# Side-chain swaps in an antibody Fv against a Pseudomonadota cytoplasmic protein

The starting design was an antibody Fv modelled against a largely helical surface of a cytoplasmic protein from Pseudomonadota.

Target: MIENQTIAQNISDLLLKITRELDESLLQVKEKCSENEFIAYRKVIAQIMSIIYWDALKYIYIKHPSLKPKELD

Starting design: VH: QVQLVQSGAEVKKPGASVKVSCKGSGYTSKRLFIHWVRQAPGQRLEWIGEILAKLEYAKYNQKFKGRVTLTVDISASTAYMELSSLRSEDTAVYYCARPRWSEGGALHIWGQGTLVTVSS VL: DVVMTQSPLSLPVTPGEPASISCRSSQSRIESPGIIIVNWYLQKPGQSPQLLIYGTSYRASGVPDRFSGSGSGTDFTLKISRVEAEDVGVYYCMQNLQPSFTFGQGTKVEIK

Predicted complex (target, then binder):
């Protein structure tokens, strides 16, 4: 686990930003591509999101509870 | 504040299917996971699977793969678990639950449970 | 799958006395994220499970401080410093890692 709280904060901010940008990419593909293309893309993005939350952010917030954004729950 | 309200008890014959519903809030969130857990009489709790609700991405306990389908109807604020090819061993209370990230992703909010009875 | 094994399976207690429940995992590490984290639940008769301890050692919101969790590697413990009548029920440990979450068999705590 990341021990340094300043670094943990920076990484939490980075990962949350990545999740927002991935959300925006899903909207773009939904609006401008075929349904089959969207479904395939969404599956890949969902796997990435799952890894970000369960394998990274969970451990950051267990180690550094004060860093968790209120709006995440 | 957040509640999960499940559909009522069901009695089924072997070979049939059952679909349990779990009504809640916040299903428009792209970060909401809904988990399903069952408990057969006198047995331990057993994880069935999870769905990342808005993205419709499900993962399943390998024991149930091929017989269980997790879905969400966002507009109805409802998650569903469908179990097919029912056997008597599937008699259990079925729960939906959701994680809280302030508690490290632990399943904090649970539905009231739905008894599914499979008998000839 | 990681198998979680609890002991004892039945724990009669006298109110006011301490209680201790053990949970052992079949593995000390999952390849990613690398370490076992245990949550503890209490299921009272006729009720859904309620979270007591998350992240091995942190109390959930609203849980009295008489409950504490500890452990590392394969060995985890839930302790109740002074048991109260309202603490009766079945206690489950759970490992909360992707992809499969697994529970212990449960420990039934009851007043003797």
């Amino acid at each position: 686990m990341i021990e340094n709280q300043t670094i943990a904060q920076n990484i939490s901010d980075l990962l949350l930003k990545i999740t927002r940008e991935l959300d925006e990419s899903l909207l773009q593909v939904k609006e401008k591509c075929s349904e089959n293309e969207f479904i395939a893309y969404r599956k890949v993005i969902a796997q990435i999101m799952s890894i970000i939350y369960w394998d990274a952010l969970k451990y950051i917030y267990i180690k550094h509870p004060s860093l968790k954004p209120k709006e995440l729950d | 504040q957040v509640q999960l309200v499940q559909s009522g008890a069901e009695v089924k014959k072997p070979g049939a299917s059952v679909k349990v519903s779990c009504k809640g809030s916040g299903y428009t969130s792209k970060r909401l996971f809904i988990h399903w857990v069952r408990q057969a009489p006198g047995q331990r709790l057993e994880w069935i699977g999870e769905i990342l609700a808005k993205l419709e991405y499900a993962k399943y306990n390998q024991k149930f793969k091929g017989r269980v389908t997790l879905t969400v109807d966002i507009s109805a604020s409802t998650a569903y678990m469908e179990l097919s090819s029912l056997r008597s061993e599937d008699t259990a209370v079925y729960y939906c639950a959701r994680p809280r990230w302030s508690e490290g992703g632990a399943l904090h909010i649970w539905g009231q449970g739905t008894l599914v009875t499979v008998s000839s | 799958d990681v198998v979680m094994t609890q002991s004892p399976l039945s724990l009669p207690v006298t109110p006011g006395e301490p209680a201790s429940i053990s949970c052992r995992s079949s593995q000390s590490r999952i390849e990613s994220p690398g370490i076992i984290i245990v949550n503890w639940y209490l299921q009272k008769p006729g009720q859904s499970p309620q979270l007591l301890i998350y992240g091995t050692s942190y109390r959930a919101s609203g849980v009295p401080d008489r409950f504490s969790g500890s452990g590392s590697g394969t060995d985890f413990t839930l302790k109740i410093s002074r048991v109260e009548a309202e603490d009766v029920g079945v206690y489950y440990c759970m490992q909360n890692l992707q992809p499969s979450f697994t529970f212990g068999q449960g420990t039934k705590v009851e007043i003797k």

Numbering is sequential along each chain; Fv residues are labelled heavy or light, and all others belong to the target.

Heavy F33, H35, P99 and W101 gathered around target W54, with heavy W101 also reaching target Y53, K58, K68 and L72. Heavy R31 hydrogen-bonded to T19 and Y53. On one flank, heavy L55 lay against R42, A46 and M49; on the other, the light chain met K58, Y59 and I62.

All structures and effects on binding were calculated, not measured. Each mutant was built from and compared with the incumbent, the best design so far.

## Heavy W101Q/light L97I

Predicted affinity fell with heavy W101Q/light L97I. Glutamine retained Y53 and L72 but lost the tryptophan's contacts with W54, K58 and K68 and its backbone hydrogen bond to D73. Light I97 settled against Y59. Losing the broad indole ring plausibly hurt, although the swaps were not separated.

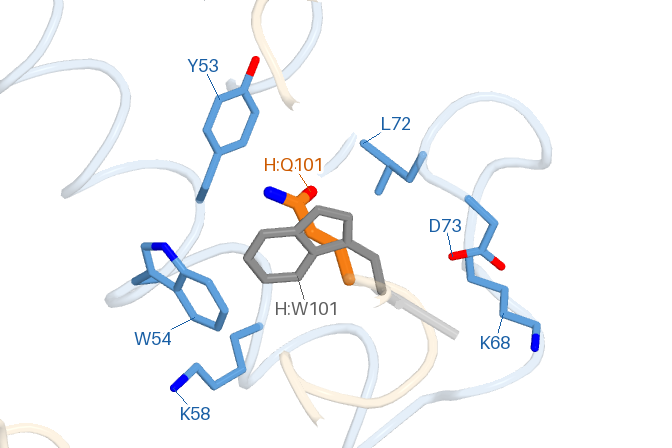
Heavy W101Q (old side chain gray, new orange) among target Y53, W54, K58, K68, L72 and D73 (blue). Each close-up shows one of several predicted models, with close polar atoms joined by dashes; the description keeps to bonds found in a majority of the models.

## Heavy G104K

Heavy G104K was predicted to impair binding severely. The glycine had grazed K58 and I62, whereas the mutant could not be placed reliably. A long, positive side chain near K58 may have caused crowding or repulsion.

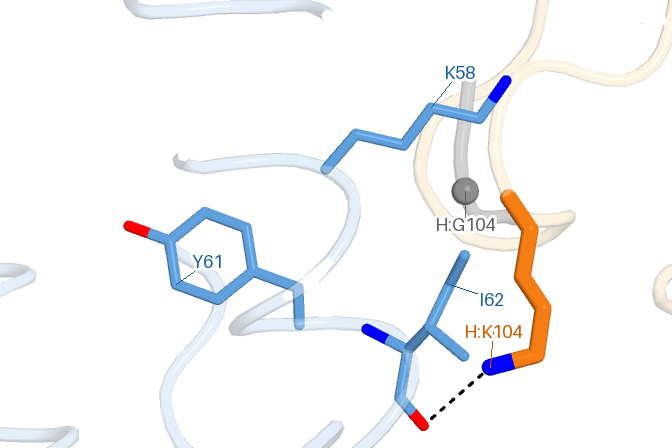
Heavy G104K beside target K58, Y61 and I62.

## Heavy W101L/light P33G

The calculation disfavored heavy W101L/light P33G. Leucine kept most of the tryptophan's partners, exchanging K68 for Y61, while glycine gave up the proline's faint contact with D55 and Y59. Heavy H35 also lost its packing against W54. Leucine may have reached similar neighbors while filling the space less completely.

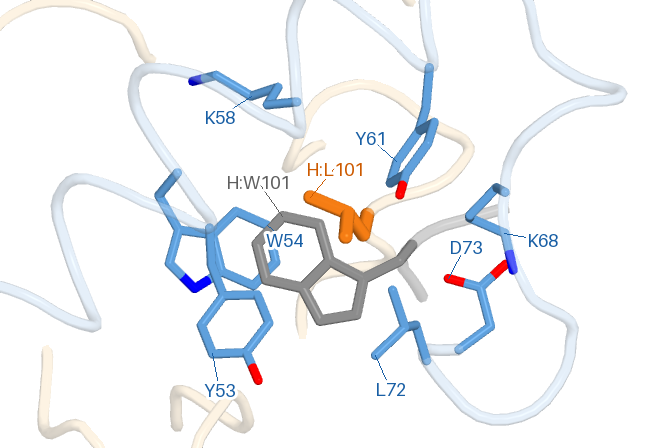
Heavy W101L with target Y53, W54, K58, Y61 and L72.

## Heavy L55N/light Y58V

With heavy L55N/light Y58V, predicted affinity fell sharply. The leucine had covered R42, A46 and M49, and the tyrosine I62. Polar asparagine may suit the leucine's largely nonpolar patch poorly, but no dependable pose emerged and either swap could have been responsible.

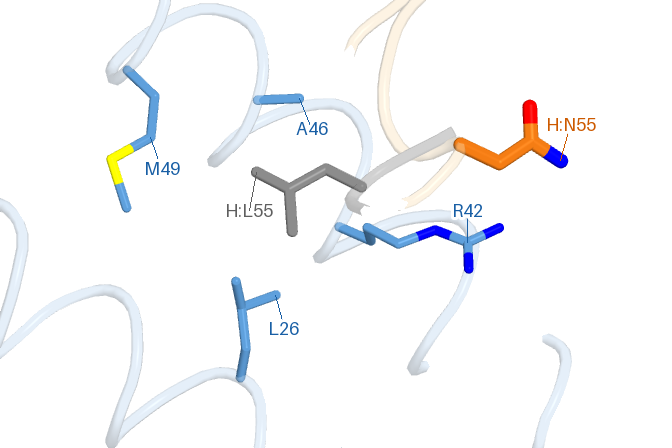
Heavy L55N, with the mutant overlaid on the earlier pose, near target L26, R42, A46 and M49.

## Light P33G

Alone, light P33G left predicted affinity essentially unchanged and was not retained. The proline's marginal contacts disappeared, and heavy E50 gained a hydrogen bond to W54. This pointed to heavy W101L as the liability in the earlier pair.

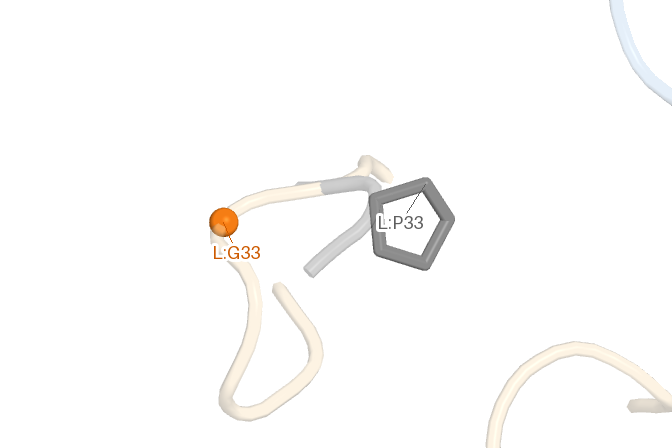
Light P33G, with the old binder overlaid on the new pose and no target residue near enough to draw.

## Heavy E56Y/light G55I

Heavy E56Y/light G55I was strongly disfavored by the calculation. Tyrosine still lay against R42 but could not reproduce the glutamate's salt bridge. Isoleucine pressed on I62, which glycine had only brushed, and heavy H35 lost its packing with W54. Lost charge pairing, added bulk or both could have been to blame.

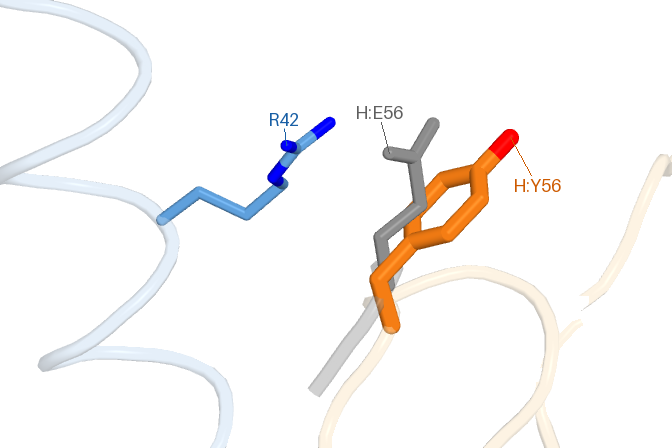
Heavy E56Y beside target R42.

## Heavy W101Y

Heavy W101Y lowered predicted affinity. Tyrosine preserved contact with Y53 and L72 and the backbone bond to D73, but relinquished W54, K58 and K68. Aromatic character alone seemed insufficient; the results with glutamine, leucine and tyrosine all fitted a preference for the indole's size and shape.

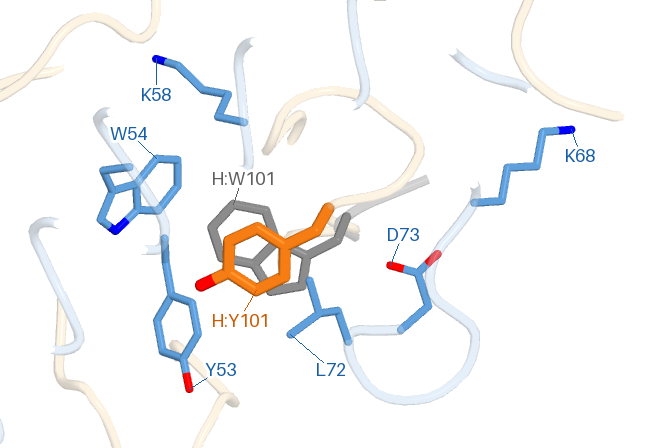
Heavy W101Y among target Y53, W54, K58, K68, L72 and D73.

## Heavy E50D

The calculation was indifferent to heavy E50D, and the incumbent stayed. Glutamate had skimmed S50 and W54, and the shorter aspartate skimmed only W54, so there was probably little to lose.

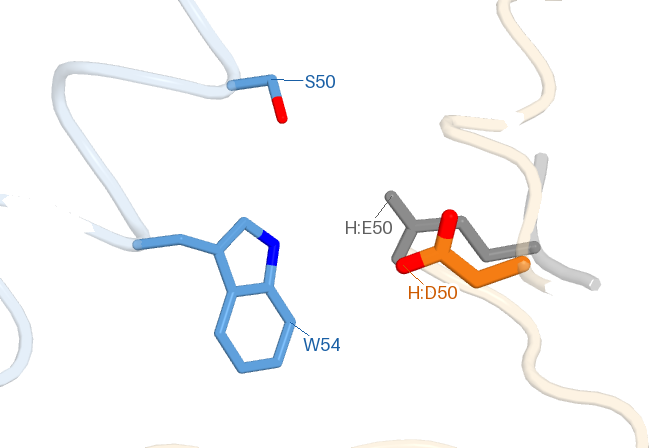
Heavy E50D near target S50 and W54.

## Heavy Y57D

Predicted binding held steady with heavy Y57D, which was not adopted. Aspartate kept contact with A46 but not Q47, while heavy E50 gained a hydrogen bond to W54. The ring appeared dispensable here.

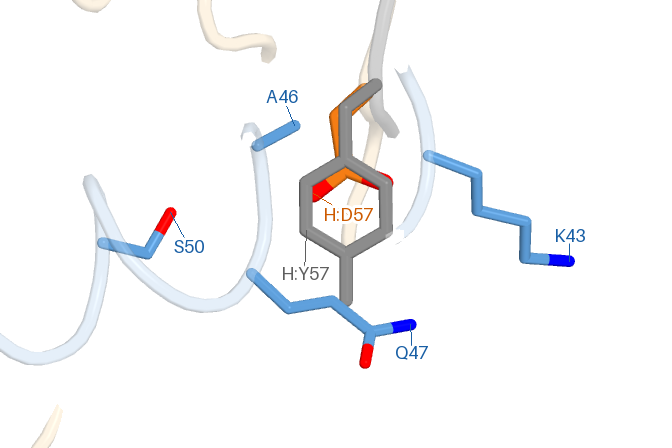
Heavy Y57D with target K43, A46, Q47 and S50.

## Heavy L55K/Y57R

Heavy L55K/Y57R produced a large fall in predicted affinity. The original pair had covered R42, A46, Q47 and M49; the mutant's placement was uncertain. Added positive charge near R42 and K43 may have been repelled, and the leucine's nonpolar packing may have been missed.

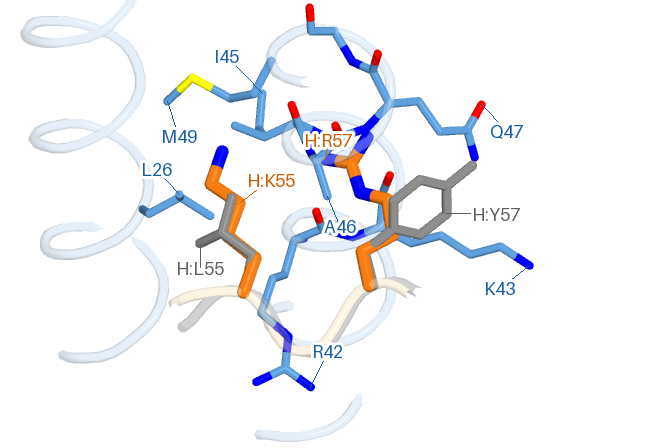
Heavy L55K/Y57R, with the mutant overlaid on the earlier pose, near target R42, K43, A46, Q47 and M49.

## Heavy K59H/R100Y

Heavy K59H/R100Y made no appreciable difference to predicted binding and was set aside. Histidine lost the lysine's glancing contact with S50, and tyrosine rested against D73 as arginine had. That contact apparently did not require a positive charge.

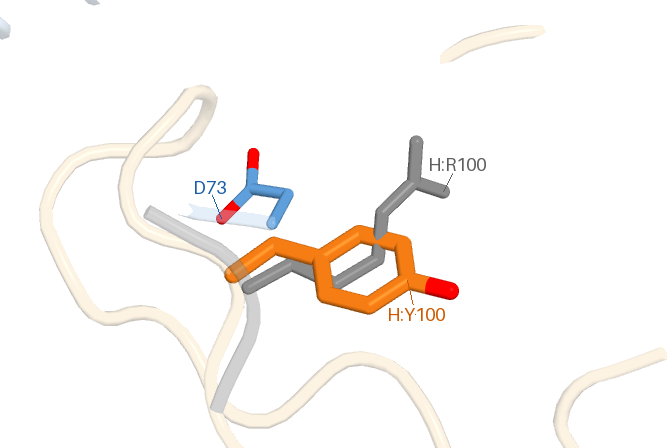
Heavy R100Y beside target D73.

## Light G55F

Light G55F was predicted to impair binding greatly. Where glycine had scarcely reached I62, phenylalanine contacted both Y59 and I62, while heavy L52 came away from A46. As with isoleucine earlier, bulk here may have disturbed the seating of the Fv despite adding local contact.

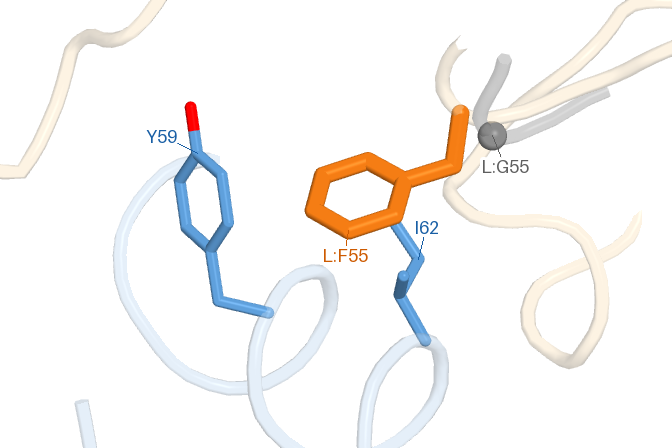
Light G55F with target Y59 and I62.

## Light G34L

Predicted affinity rose with light G34L, and this mutant became the incumbent. Glycine had made no persistent contact, whereas leucine lay against D55 and Y59, probably covering exposed surface with its nonpolar side chain. Heavy E50 also gained its hydrogen bond to W54, but that bond had appeared in neutral mutants too, making the new packing the likelier explanation.

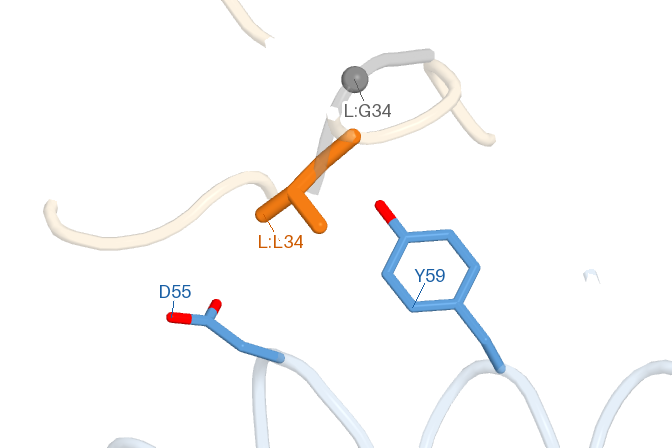
Light G34L with target D55 and Y59.

## Heavy A53I/light Y58N

Heavy A53I/light Y58N was predicted to improve binding, and both swaps joined light G34L in the incumbent. Asparagine replaced the tyrosine's packing against I62 with a hydrogen bond to that residue's backbone, a role suited to its amide. Light Y54 now contacted I62, and heavy R31 gained a salt bridge to E71, although heavy W101 and S102 left target K68. Heavy position 53 made no lasting contact before or after, but an indirect contribution could not be excluded.

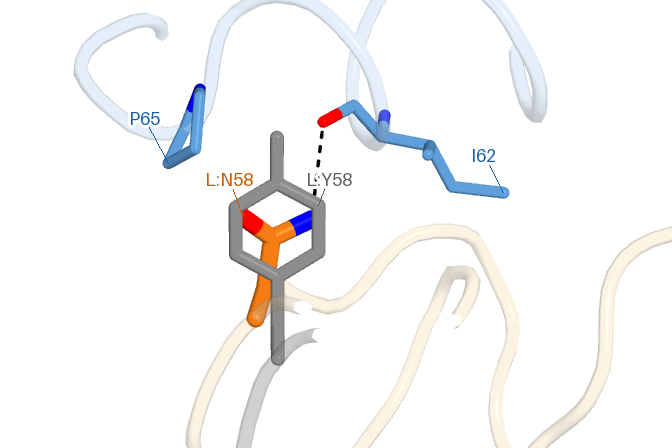
Light Y58N beside target I62 and P65.

## Heavy R31K/W101L

Against the new incumbent, heavy R31K/W101L reduced predicted affinity. Arginine had engaged T19, M49 and Y53 and formed salt bridges with D23 and E71; lysine merely brushed D73. Leucine gained L57 but lost W54 and the backbone bond to D73. The fall agreed with earlier replacements of the tryptophan, though the lysine's share was unresolved.

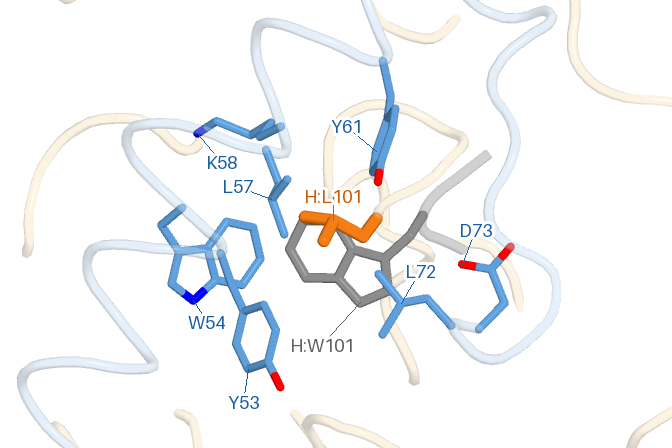
Heavy W101L among target Y53, W54, L57, K58, L72 and D73.

## Heavy K54N/W101K

The calculation heavily disfavored heavy K54N/W101K. Heavy K54 had only grazed D23, whereas the tryptophan had been extensively engaged. No trustworthy pose was obtained, but a flexible, charged lysine seemed a poor substitute for an indole lying among aromatic residues and K58.

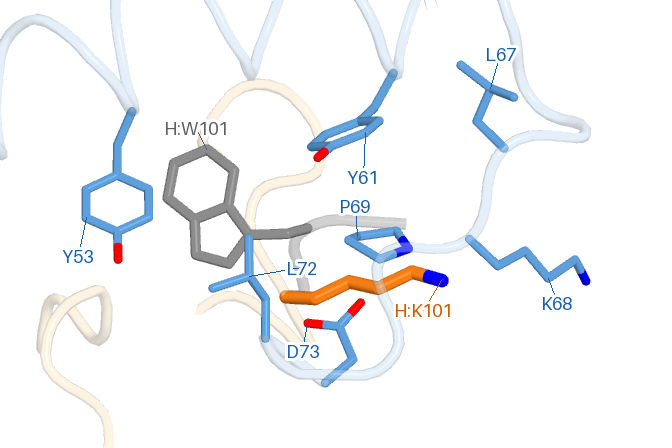
Heavy W101K, with the mutant overlaid on the earlier pose, near target Y53, Y61, K68, L72 and D73.

## Heavy G104F

Predicted affinity fell steeply with heavy G104F. Phenylalanine turned faint contacts with Y61 and I62 into packing, but heavy R31 lost its salt bridges and heavy F33 left Y53. Together with the lysine result, this suggested that the loop needed glycine's small size or backbone freedom.

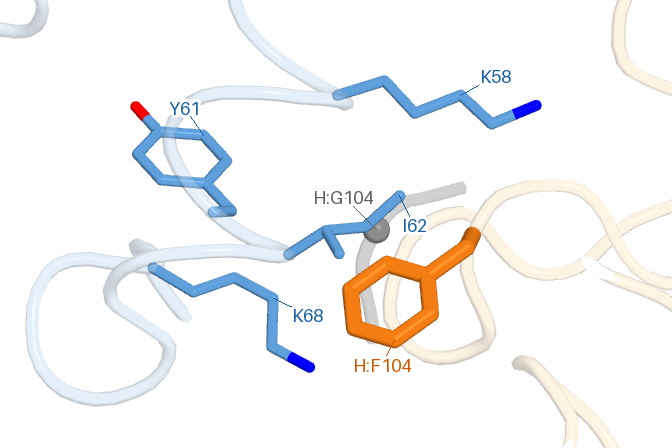
Heavy G104F with target K58, Y61, I62 and K68.

## Heavy R31Y/light L34F

Heavy R31Y/light L34F was about neutral in the calculation, so the incumbent stood. Tyrosine kept none of the arginine's contacts, and phenylalanine retained D55 but not Y59. New interactions may have compensated: heavy L32 met Y53, heavy L55 met L26, and heavy K54 formed a salt bridge with D23.

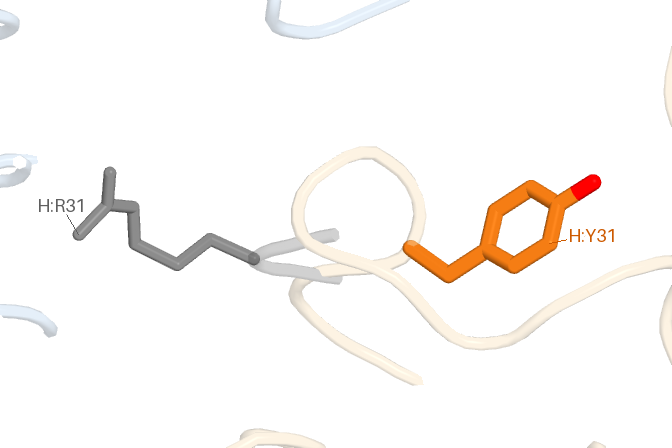
Heavy R31Y, with the old binder overlaid on the new pose and no target residue within drawing range.

## Final design: heavy A53I/light G34L/light Y58N

The best design carried heavy A53I and light G34L/Y58N. Its interface was modelled with confidence, and its predicted affinity was far above that of the start.

Final design: VH: QVQLVQSGAEVKKPGASVKVSCKGSGYTSKRLFIHWVRQAPGQRLEWIGEILIKLEYAKYNQKFKGRVTLTVDISASTAYMELSSLRSEDTAVYYCARPRWSEGGALHIWGQGTLVTVSS VL: DVVMTQSPLSLPVTPGEPASISCRSSQSRIESPLIIIVNWYLQKPGQSPQLLIYGTSNRASGVPDRFSGSGSGTDFTLKISRVEAEDVGVYYCMQNLQPSFTFGQGTKVEIK

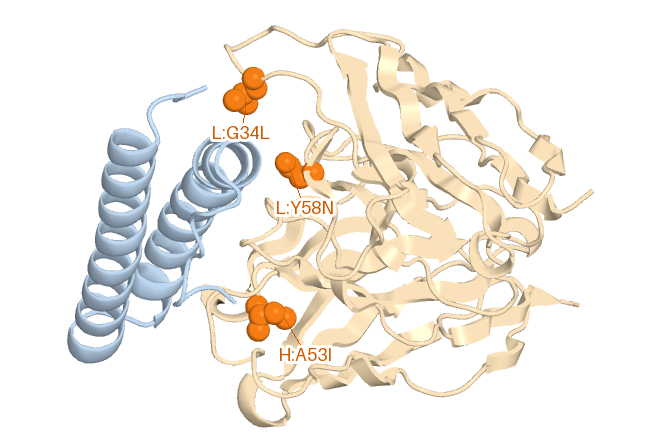
The final complex, with the target pale blue, the binder pale orange and side chains differing from the start as orange spheres.

## What the predictions favored

At the center, the predictions favored tryptophan at heavy 101, spanning target Y53, W54, K58 and L72, with heavy F33, H35 and P99, all untested, around target W54. On the flanks, they favored leucine at light 34 against D55 and Y59, and probably a nonpolar residue at heavy 55 against A46 and M49. Asparagine at light 58, bonding to the I62 backbone, was favored in combination with heavy A53I.

Heavy positions 31, 50, 57, 59 and 100 and light 33 each tolerated a swap, so even a richly connected residue could be replaceable. The changes to avoid were replacing heavy W101 and putting bulky residues at heavy G104 or light G55. Less certainly, because the evidence came from paired swaps, the predictions also disfavored adding positive charge near target R42 or removing its salt bridge with heavy E56.